The target, a GGDEF domain-containing protein from Thermosulfurimonas: MLKDPLTNFWNLRGLQRIFDHVIKKYIYSEDYLLLTFYVLLPGDKQFKPFINSILRACAHFLRGLFSPKDFFTRPQEKTFAIICVGRAIQEIQELIERLKGKSFPCRIGHHRLSIRYLVGGTNILGADSLPLVLERALSAAQKGTFIRV

The starting antibody Fv: VH: DVQLQESGPSLVKPSQTLSLTCSVTGDSMDVIYLSWIRKFPGNRLEYMGFVLFNGLTGYNPSLKSRISITRDTSKNQYYLDLNSVTTEDTATYYCANEPNGYWGQGTLVTVSA VL: DIVLTQSPATLSVTPGNSVSLSCRASQSENALSHWYQQKSHESPRLLIKYNSFRVSGIPSRFSGSGSGTDFTLSINSVETEDFGMYFCQQLYGNHRTFGGGTKLEIK

The two are predicted to dock like this:
Amino acid sequence: MLKDPLTNFWNLRGLQRIFDHVIKKYIYSEDYLLLTFYVLLPGDKQFKPFINSILRACAHFLRGLFSPKDFFTRPQEKTFAIICVGRAIQEIQELIERLKGKSFPCRIGHHRLSIRYLVGGTNILGADSLPLVLERALSAAQKGTFIRV
Amino acid sequence: DVQLQESGPSLVKPSQTLSLTCSVTGDSMDVIYLSWIRKFPGNRLEYMGFVLFNGLTGYNPSLKSRISITRDTSKNQYYLDLNSVTTEDTATYYCANEPNGYWGQGTLVTVSA
Amino acid sequence: DIVLTQSPATLSVTPGNSVSLSCRASQSENALSHWYQQKSHESPRLLIKYNSFRVSGIPSRFSGSGSGTDFTLSINSVETEDFGMYFCQQLYGNHRTFGGGTKLEIK
């Protein structure tokens, strides 16, 4: 119900609860930043049966990039959203610069794939709603940047 | 790219329910939610509400008692129902994912006896 | 209730001159603003989002600024294709309120 069964990341409903009960409660005493990763799935029909494996590989990749204290979510099929806790904006901007234009490896039986993604992020305001923050971070991902508001 | 297209009746009688459909085609990378927005005669825009892809909604408080926005995941369609319409509901209705610049062409709905 | 006031209601300008369109919200919180252009018989066109982020494909003569309750769309060196209606939209929580619009017309 609150977890994505494919990756065991929080689903959108789980993310909404985190946003309402944790982030909004502590927004003035903790630093929260939201990063989105949008997976660029292969268009070739031969990889269509392996989409779930690609998404699980993305989850594994993200676990290695972020702290266990961060919130790991997958609110949409190809969209991952990581809520970074206690990180400075400049630190995350530098991370985005290092990650944009890169790929992660995915092994599916005998196949070895390099999976591309878009990455972007934004800070969270007290006046935000979750749809607004997600849209802003996705807009940032289209340009490989951080939208500071 | 994403394309949005509104469909439904162009004429509705007062007190009836206005029902519109938005059909979404193309790659939906950017569609976290879908909004309904209307333009009255005289060029005034009104945000009506949204639905997230998981079914959660947010409505304009002035419409909250009359509005329902829903989706059908199997058809990639979104619906607007506006109950108990009056002539004041005559407007061009748009479905949109407005922050990403995706808008339907709009459909004029006239409420008239 | 959120009231969003756009001014002026009509702005007459000679092509080549610069203009600023104002949008003021009745709330004082950290709201965000989008700016749209709408020409006759067309759907609205997003120009600026999140106060100052210009949408891809929008000419650099368009810029947005402001925070809190006061937001501005600036058009540097207006061109003939820029005439039409301009709307701001305030984003605050689940509210996405539109202003009444500013008509930009040839002087």
């Amino acid at each position: 119900m609150l977890k994505d069964p494919l990756t065991n990341f929080w689903n959108l409903r789980g993310l909404q609860r985190i946003f309402d009960h944790v982030i909004k409660k502590y927004i003035y005493s903790e630093d929260y930043l939201l990063l989105t990763f949008y997976v660029l799935l292969p268009g070739d029909k031969q990889f269509k049966p392996f989409i779930n494996s690609i998404l699980r590989a993305c989850a594994h990749f993200l676990r290695g990039l972020f702290s266990p204290k961060d919130f790991f979510t997958r609110p949409q099929e190809k969209t991952f959203a990581i809520i970074c806790v206690g990180r400075a904006i400049q630190e995350i901007q530098e991370l985005i610069e290092r990650l944009k234009g890169k790929s992660f490896p995915c092994r599916i039986g005998h196949h070895r794939l390099s999976i591309r993604y878009l990455v972007g992020g934004t800070n969270i305001l007290g006046a935000d709603s979750l749809p607004l923050v997600l849209e802003r971070a996705l807009s940032a991902a289209q340009k490989g940047t951080f939208i500071r508001v | 790219d994403v394309q949005l297209q509104e469909s439904g009746p162009s004429l509705v009688k007062p007190s009836q329910t206005l029902s519109l459909t938005c059909s979404v085609t193309g790659d939906s990378m950017d569609v976290i939610y879908l909004s309904w927005i209307r333009k009255f005669p005289g060029n005034r825009l009104e945000y009506m509400g949204f639905v997230l892809f998981n079914g959660l909604t947010g409505y304009n408080p002035s419409l909250k008692s009359r509005i329902s926005i829903t989706r059908d995941t199997s058809k990639n369609q979104y619906y607007l129902d506006l109950n108990s319409v009056t002539t004041e509901d005559t407007a061009t209705y748009y479905c949109a994912n407005e922050p990403n610049g995706y808008w339907g062409q709009g459909t004029l709905v006239t409420v008239s006896a | 209730d959120i009231v969003l006031t756009q001014s002026p209601a009509t702005l007459s300008v000679t092509p080549g001159n610069s203009v600023s369109l104002s949008c003021r919200a009745s709330q004082s919180e950290n709201a965000l603003s989008h700016w749209y252009q709408q020409k006759s018989h067309e759907s609205p066109r997003l120009l600026i989002k999140y106060n100052s982020f210009r949408v891809s494909g929008i000419p650099s003569r368009f810029s947005g600024s402001g925070s809190g309750t006061d937001f501005t769309l600036s058009i540097n060196s207006v061109e003939t294709e820029d005439f039409g209606m301009y709307f701001c939209q305030q984003l605050y929580g689940n509210h996405r309120t539109f202003g009444g619009g500013t008509k930009l017309e040839i002087k």

The site lay mainly along the target helix spanning P131 to K143, flanked by L12, Y38 and the P75–K78 loop on the VH side and by L125, A127, I147 and V149 on the VL side. Binder residues are labelled VH or VL, unlabelled residues belong to the target, and numbering is sequential along each chain. All structures and changes in binding were computed from predicted interfaces, not measured. Each step mutated the template, the best design up to that point.

Step 1 made VL L32→I in CDR-L1, where the leucine lay against L132, R136 and V149. The modelled interface improved, and this became the template. The isoleucine kept L132 and V149 and traded R136 for L125, while VH I32 picked up L134. Branching nearer the backbone may have suited this largely hydrophobic patch.

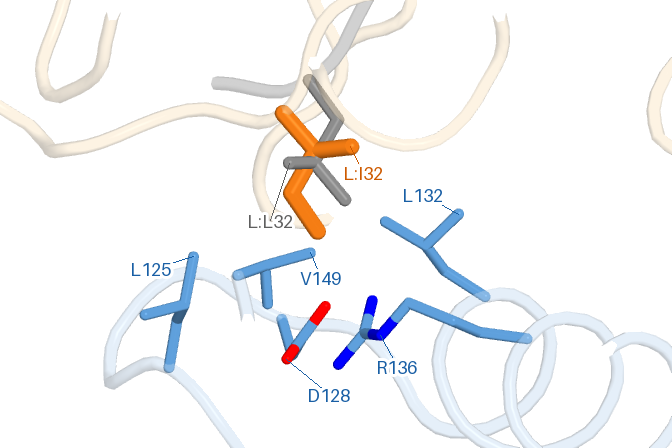
VL L32→I, with the old side chain gray, the new one orange and target residues including L125, L132, R136 and V149 blue. The close-ups each come from a single predicted structure, whose polar contacts are dashed; the text goes by what most predictions agree on, which may be fewer bonds.

Step 2 tried VL Y50→M in CDR-L2. The tyrosine had rested on R136 and I147 and hydrogen-bonded to the R136 backbone. The mutation was predicted to destabilize the complex severely and was dropped. The methionine could not be placed reliably, so its contacts were unknown, but it probably replaced neither the flat ring nor the hydroxyl.

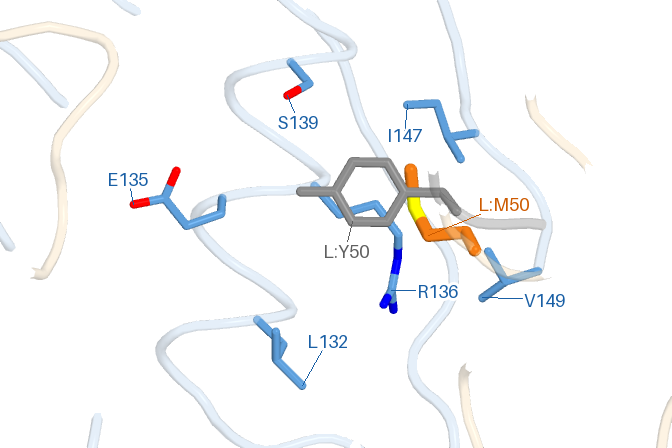
VL Y50→M beside target R136, S139 and I147.

Step 3 paired VH Y33→F with VL N30→I. The tyrosine had contacted P131 and E135, and the asparagine had grazed A127. The variant was predicted to bind more weakly, so the template stood. The phenylalanine kept only E135, and the isoleucine found no lasting partner. Losing the hydroxyl, which bonded to E135 in the starting model, may have mattered, though neither mutation was tested alone.

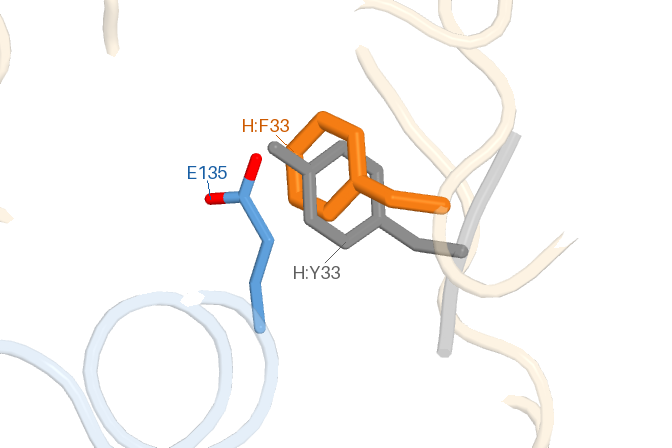
VH Y33→F near target E135, with the old binder overlaid on the new pose.

Step 4 changed CDR-H2 with VH L52→E and VH L56→F. The first leucine had sat against L12 and P131, while the second just reached R13. The modelled interface deteriorated sharply, and both were discarded. The glutamate retained only P131, and the phenylalanine made no consistent contact. A charge against a nonpolar patch was a plausible cost, although the ring could have contributed.

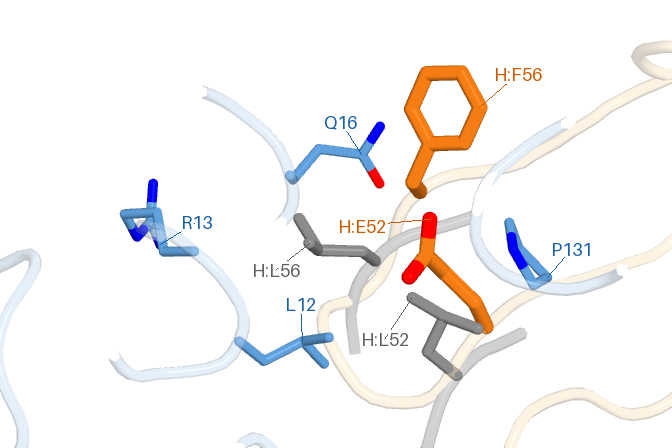
VH L52→E and VH L56→F with target L12, R13, Q16 and P131.

Step 5 introduced VL L91→Y and VL G93→I in CDR-L3. The leucine had touched L132, and the glycine backbone had hydrogen-bonded to S129 and to the backbone of A127. Predicted binding was far weaker, and the pair was set aside. The model gave no trustworthy placement for either residue. The larger side chains may have crowded a loop that approached the target closely.

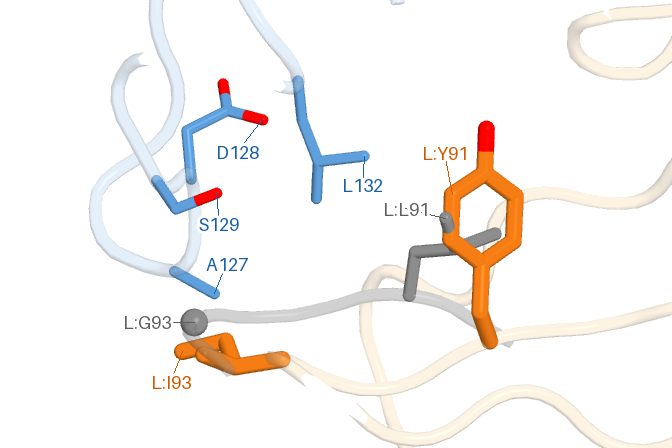
VL L91→Y and VL G93→I with target A127, S129 and L132.

Step 6 made VH G55→E at a CDR-H2 position that had no stable contact. The mutation was predicted to stabilize the complex and entered the template. The glutamate lay against L12, which VH N54 released. VH L52 gained L134 as VH I32 lost it, and VH F53 reached T79 and L138. No salt bridge appeared, so the benefit probably came from the glutamate's methylene groups and a resettled loop.

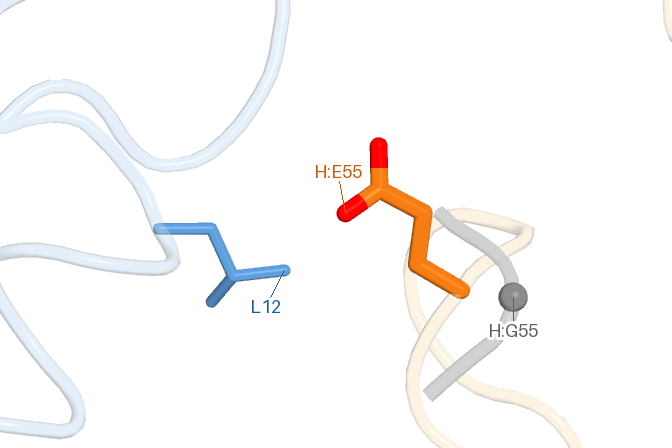
VH G55→E next to target L12.

Step 7 combined VH M29→F in CDR-H1 with VH P99→I in CDR-H3. The methionine had nestled among Y38, L118, L138 and Q142, and the proline had met E135. The modelled interface deteriorated greatly, leaving the template unchanged. The phenylalanine held only Y38 and Q142, the isoleucine merely brushed L132 and E135, and VH L52 and VH F53 lost their recent gains. Either mutation could have shifted the fit.

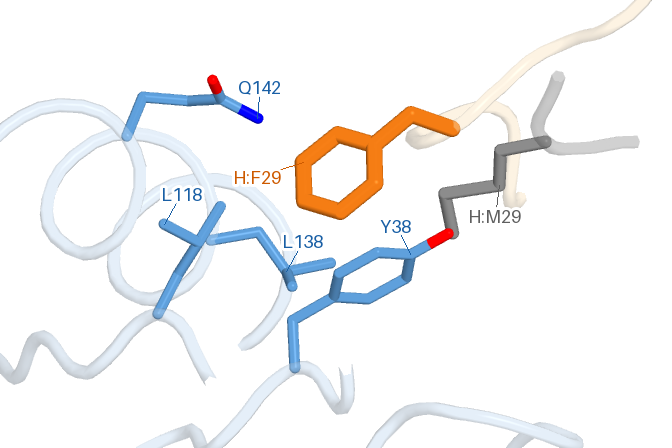
VH M29→F among target Y38, L118, L138 and Q142, with the old binder overlaid on the new pose.

Step 8 tested VH P99→I alone, again removing the ring that lay on E135. This variant was predicted to bind much more weakly and was not kept. The isoleucine skimmed E135 and S139, and the same CDR-H2 contacts with T79, L134 and L138 disappeared. This mutation was therefore enough for a large loss, perhaps because proline's rigidity helped seat VH against the helix.

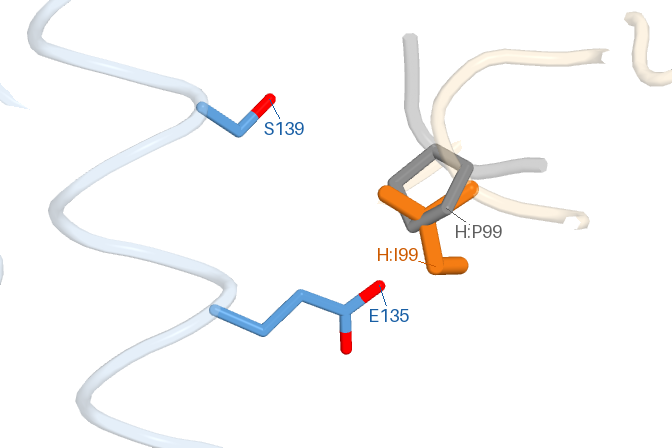
VH P99→I beside target E135 and S139.

Step 9 brought together VH M29→F, VH D30→S, VH P99→I and VL F53→V. The methionine and proline had the contacts described in step 7, the aspartate had a hydrogen bond to Y38 and a salt bridge to K78, and VL F53 leaned on I147. The set was predicted to destabilize the complex strongly and was rejected. VH F29 kept the methionine's partners, VH S30 bonded to Q142 and VH I99 met E135, but VL V53 lost hold of the target. The proline replacement was again a likely cause, possibly compounded by the missing K78 and I147 contacts.

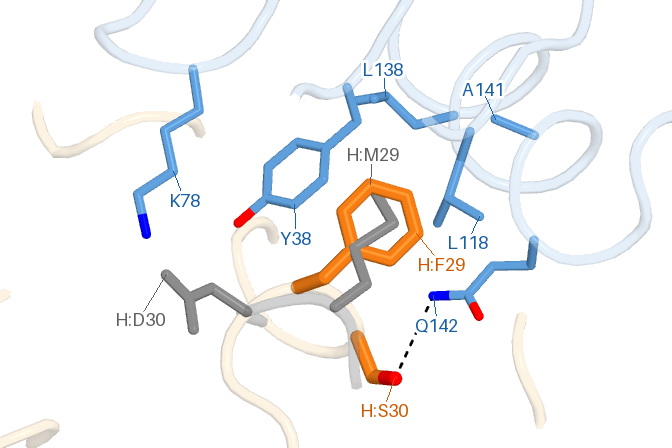
VH M29→F and VH D30→S with target Y38, K78, L118, L138 and Q142.

Step 10 made VL F53→D, replacing the ring on I147 with a short acid. The modelled interface deteriorated markedly, and the phenylalanine stayed. The aspartate formed a salt bridge with K143, but that lysine now also lay near the like charge of VL K49. The ion pair apparently could not repay both the repulsion and the lost hydrophobic packing.

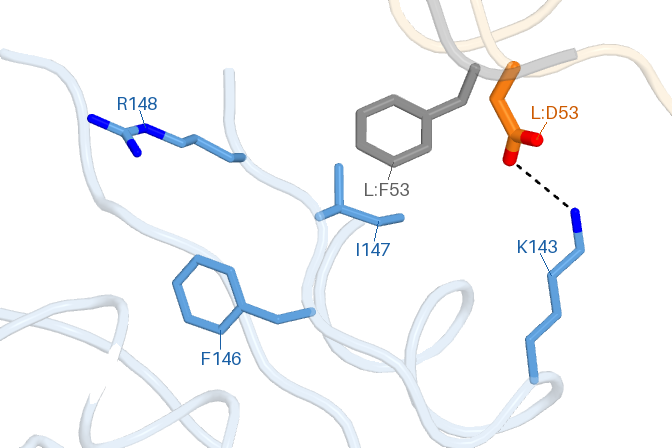
VL F53→D near target K143, I147 and R148.

Step 11 joined VH I32→L to VL I32→L, a reversal of step 1. The VH isoleucine had touched L138, and the VL isoleucine, in this template, L125, R136 and V149. The variant was predicted to bind more tightly and became the template. VH L32 added Y38, while VL L32 exchanged L125 for L132. The gain came despite VL G93 losing its bond to A127 and VH E98 approaching the like-charged E135. Fuller packing on Y38 was a possible reason, but the two mutations were not separated in this background.

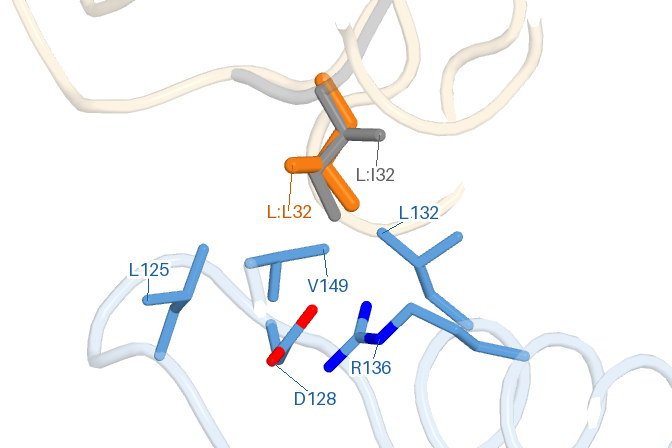
VL I32→L among target L125, L132, R136 and V149.

Step 12 shortened the side chain resting on L12 through VH E55→D. Much weaker binding was predicted, so the glutamate remained. The aspartate had no persistent contact, VH L52 lost L134 and VH F53 lost T79. Since the charge was unchanged, reach seemed to be what glutamate offered over both aspartate and glycine.

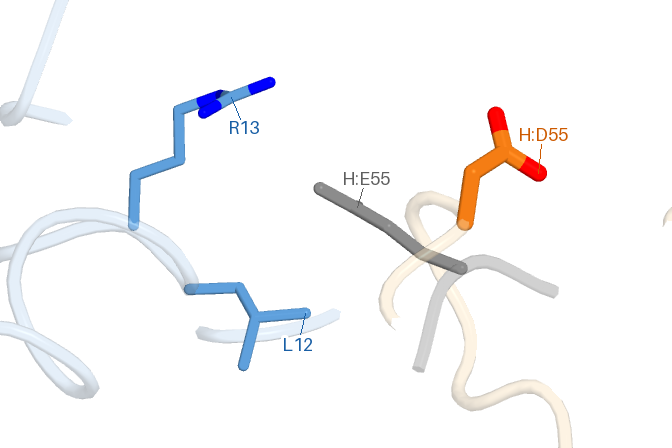
VH E55→D with target L12 and R13.

Step 13 tried VH L32→W and VH L56→Y. The former leucine had contacted Y38 and L138, the latter L12 and P131. The modelled interface deteriorated, and neither was carried forward. The tryptophan kept L138 but swapped Y38 for E135. The tyrosine kept both partners and added L130 and a hydrogen bond to Q16. These richer contacts did not explain the decline, though leaving Y38 may have played a part.

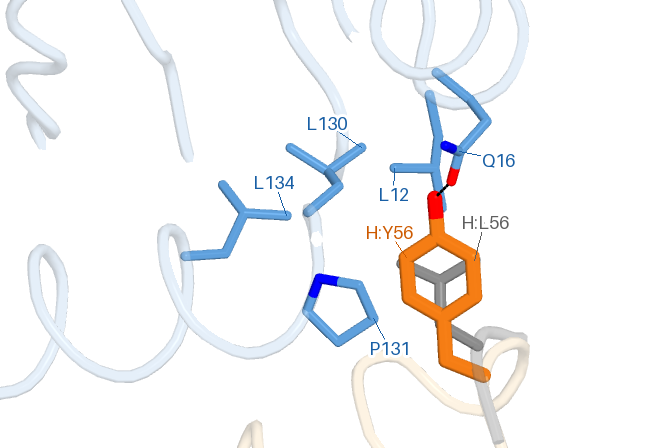
VH L56→Y with target L12, Q16, L130 and P131.

Step 14 combined VH M29→F, VH V31→S, VH T57→I and VL V55→E. Only the methionine had been in steady contact, with Y38, L118 and Q142. Together they were predicted to stabilize the complex, and all were kept. The phenylalanine retained those partners and added L138 and A141, and VL E55 formed a salt bridge with K143, while VH S31 and VH I57 made no regular contact. VL S56 also hydrogen-bonded to K143 and the VH N100 backbone to Q142, although VH D30 let go of Y38. A better-filled pocket and a charge pair that spared VL F53 were both plausible reasons, but no single mutation could be credited.

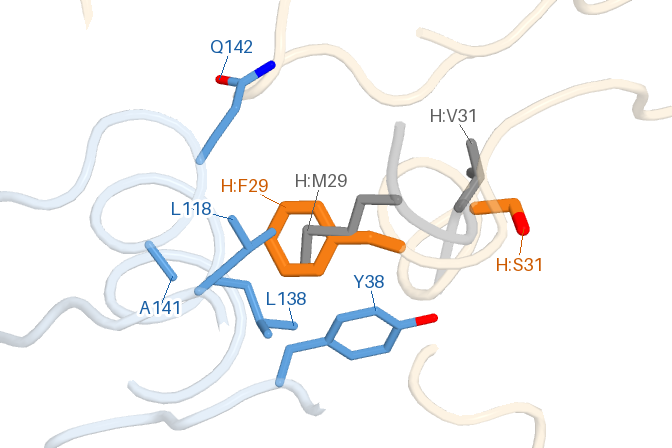
VH M29→F and VH V31→S with target Y38, L118, L138, A141 and Q142.

The step 14 design was the best overall, with a confidently modelled interface, and was predicted to bind far more tightly than the start. It carried VH M29→F, VH V31→S, VH I32→L, VH G55→E, VH T57→I and VL V55→E.

Its sequence: VH: DVQLQESGPSLVKPSQTLSLTCSVTGDSFDSLYLSWIRKFPGNRLEYMGFVLFNELIGYNPSLKSRISITRDTSKNQYYLDLNSVTTEDTATYYCANEPNGYWGQGTLVTVSA VL: DIVLTQSPATLSVTPGNSVSLSCRASQSENALSHWYQQKSHESPRLLIKYNSFRESGIPSRFSGSGSGTDFTLSINSVETEDFGMYFCQQLYGNHRTFGGGTKLEIK

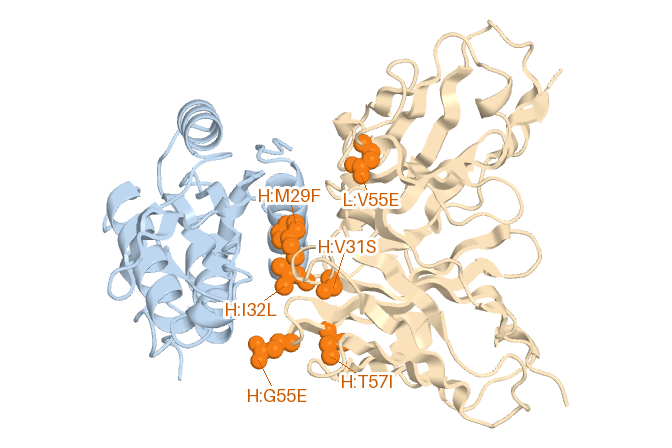
The whole final complex, with the target pale blue, the binder pale orange and side chains that differ from the start as orange spheres.

Overall, the predictions favored hydrophobic cover of the helix and its flanks. In the best design, VH F29 and VH L32 covered Y38 and L138, VH F50, VH L52 and VH F53 spanned the surface from P131 to P75, and VH Y33 lay on E135. The clearest preferences came from single mutations: proline at VH 99, a side chain long enough to reach L12 at VH 55, and aromatic rings against I147 at VL 50 and VL 53. Both leucine and isoleucine at VL 32 appeared in improved designs. Polar contacts accompanied this packing, with VL E55 and VL S56 on K143, VL R96 on E135, VL K49 on S139 and the VL G93 backbone on S129.

The predictions disfavored trading an aromatic contact for a salt bridge, shortening VH E55 and replacing VH P99 with isoleucine. On the weaker evidence of paired mutations, they also argued against a charge at VH 52, removing the VH Y33 hydroxyl, and extra bulk at VH 32, VH 56, VL 91 or VL 93.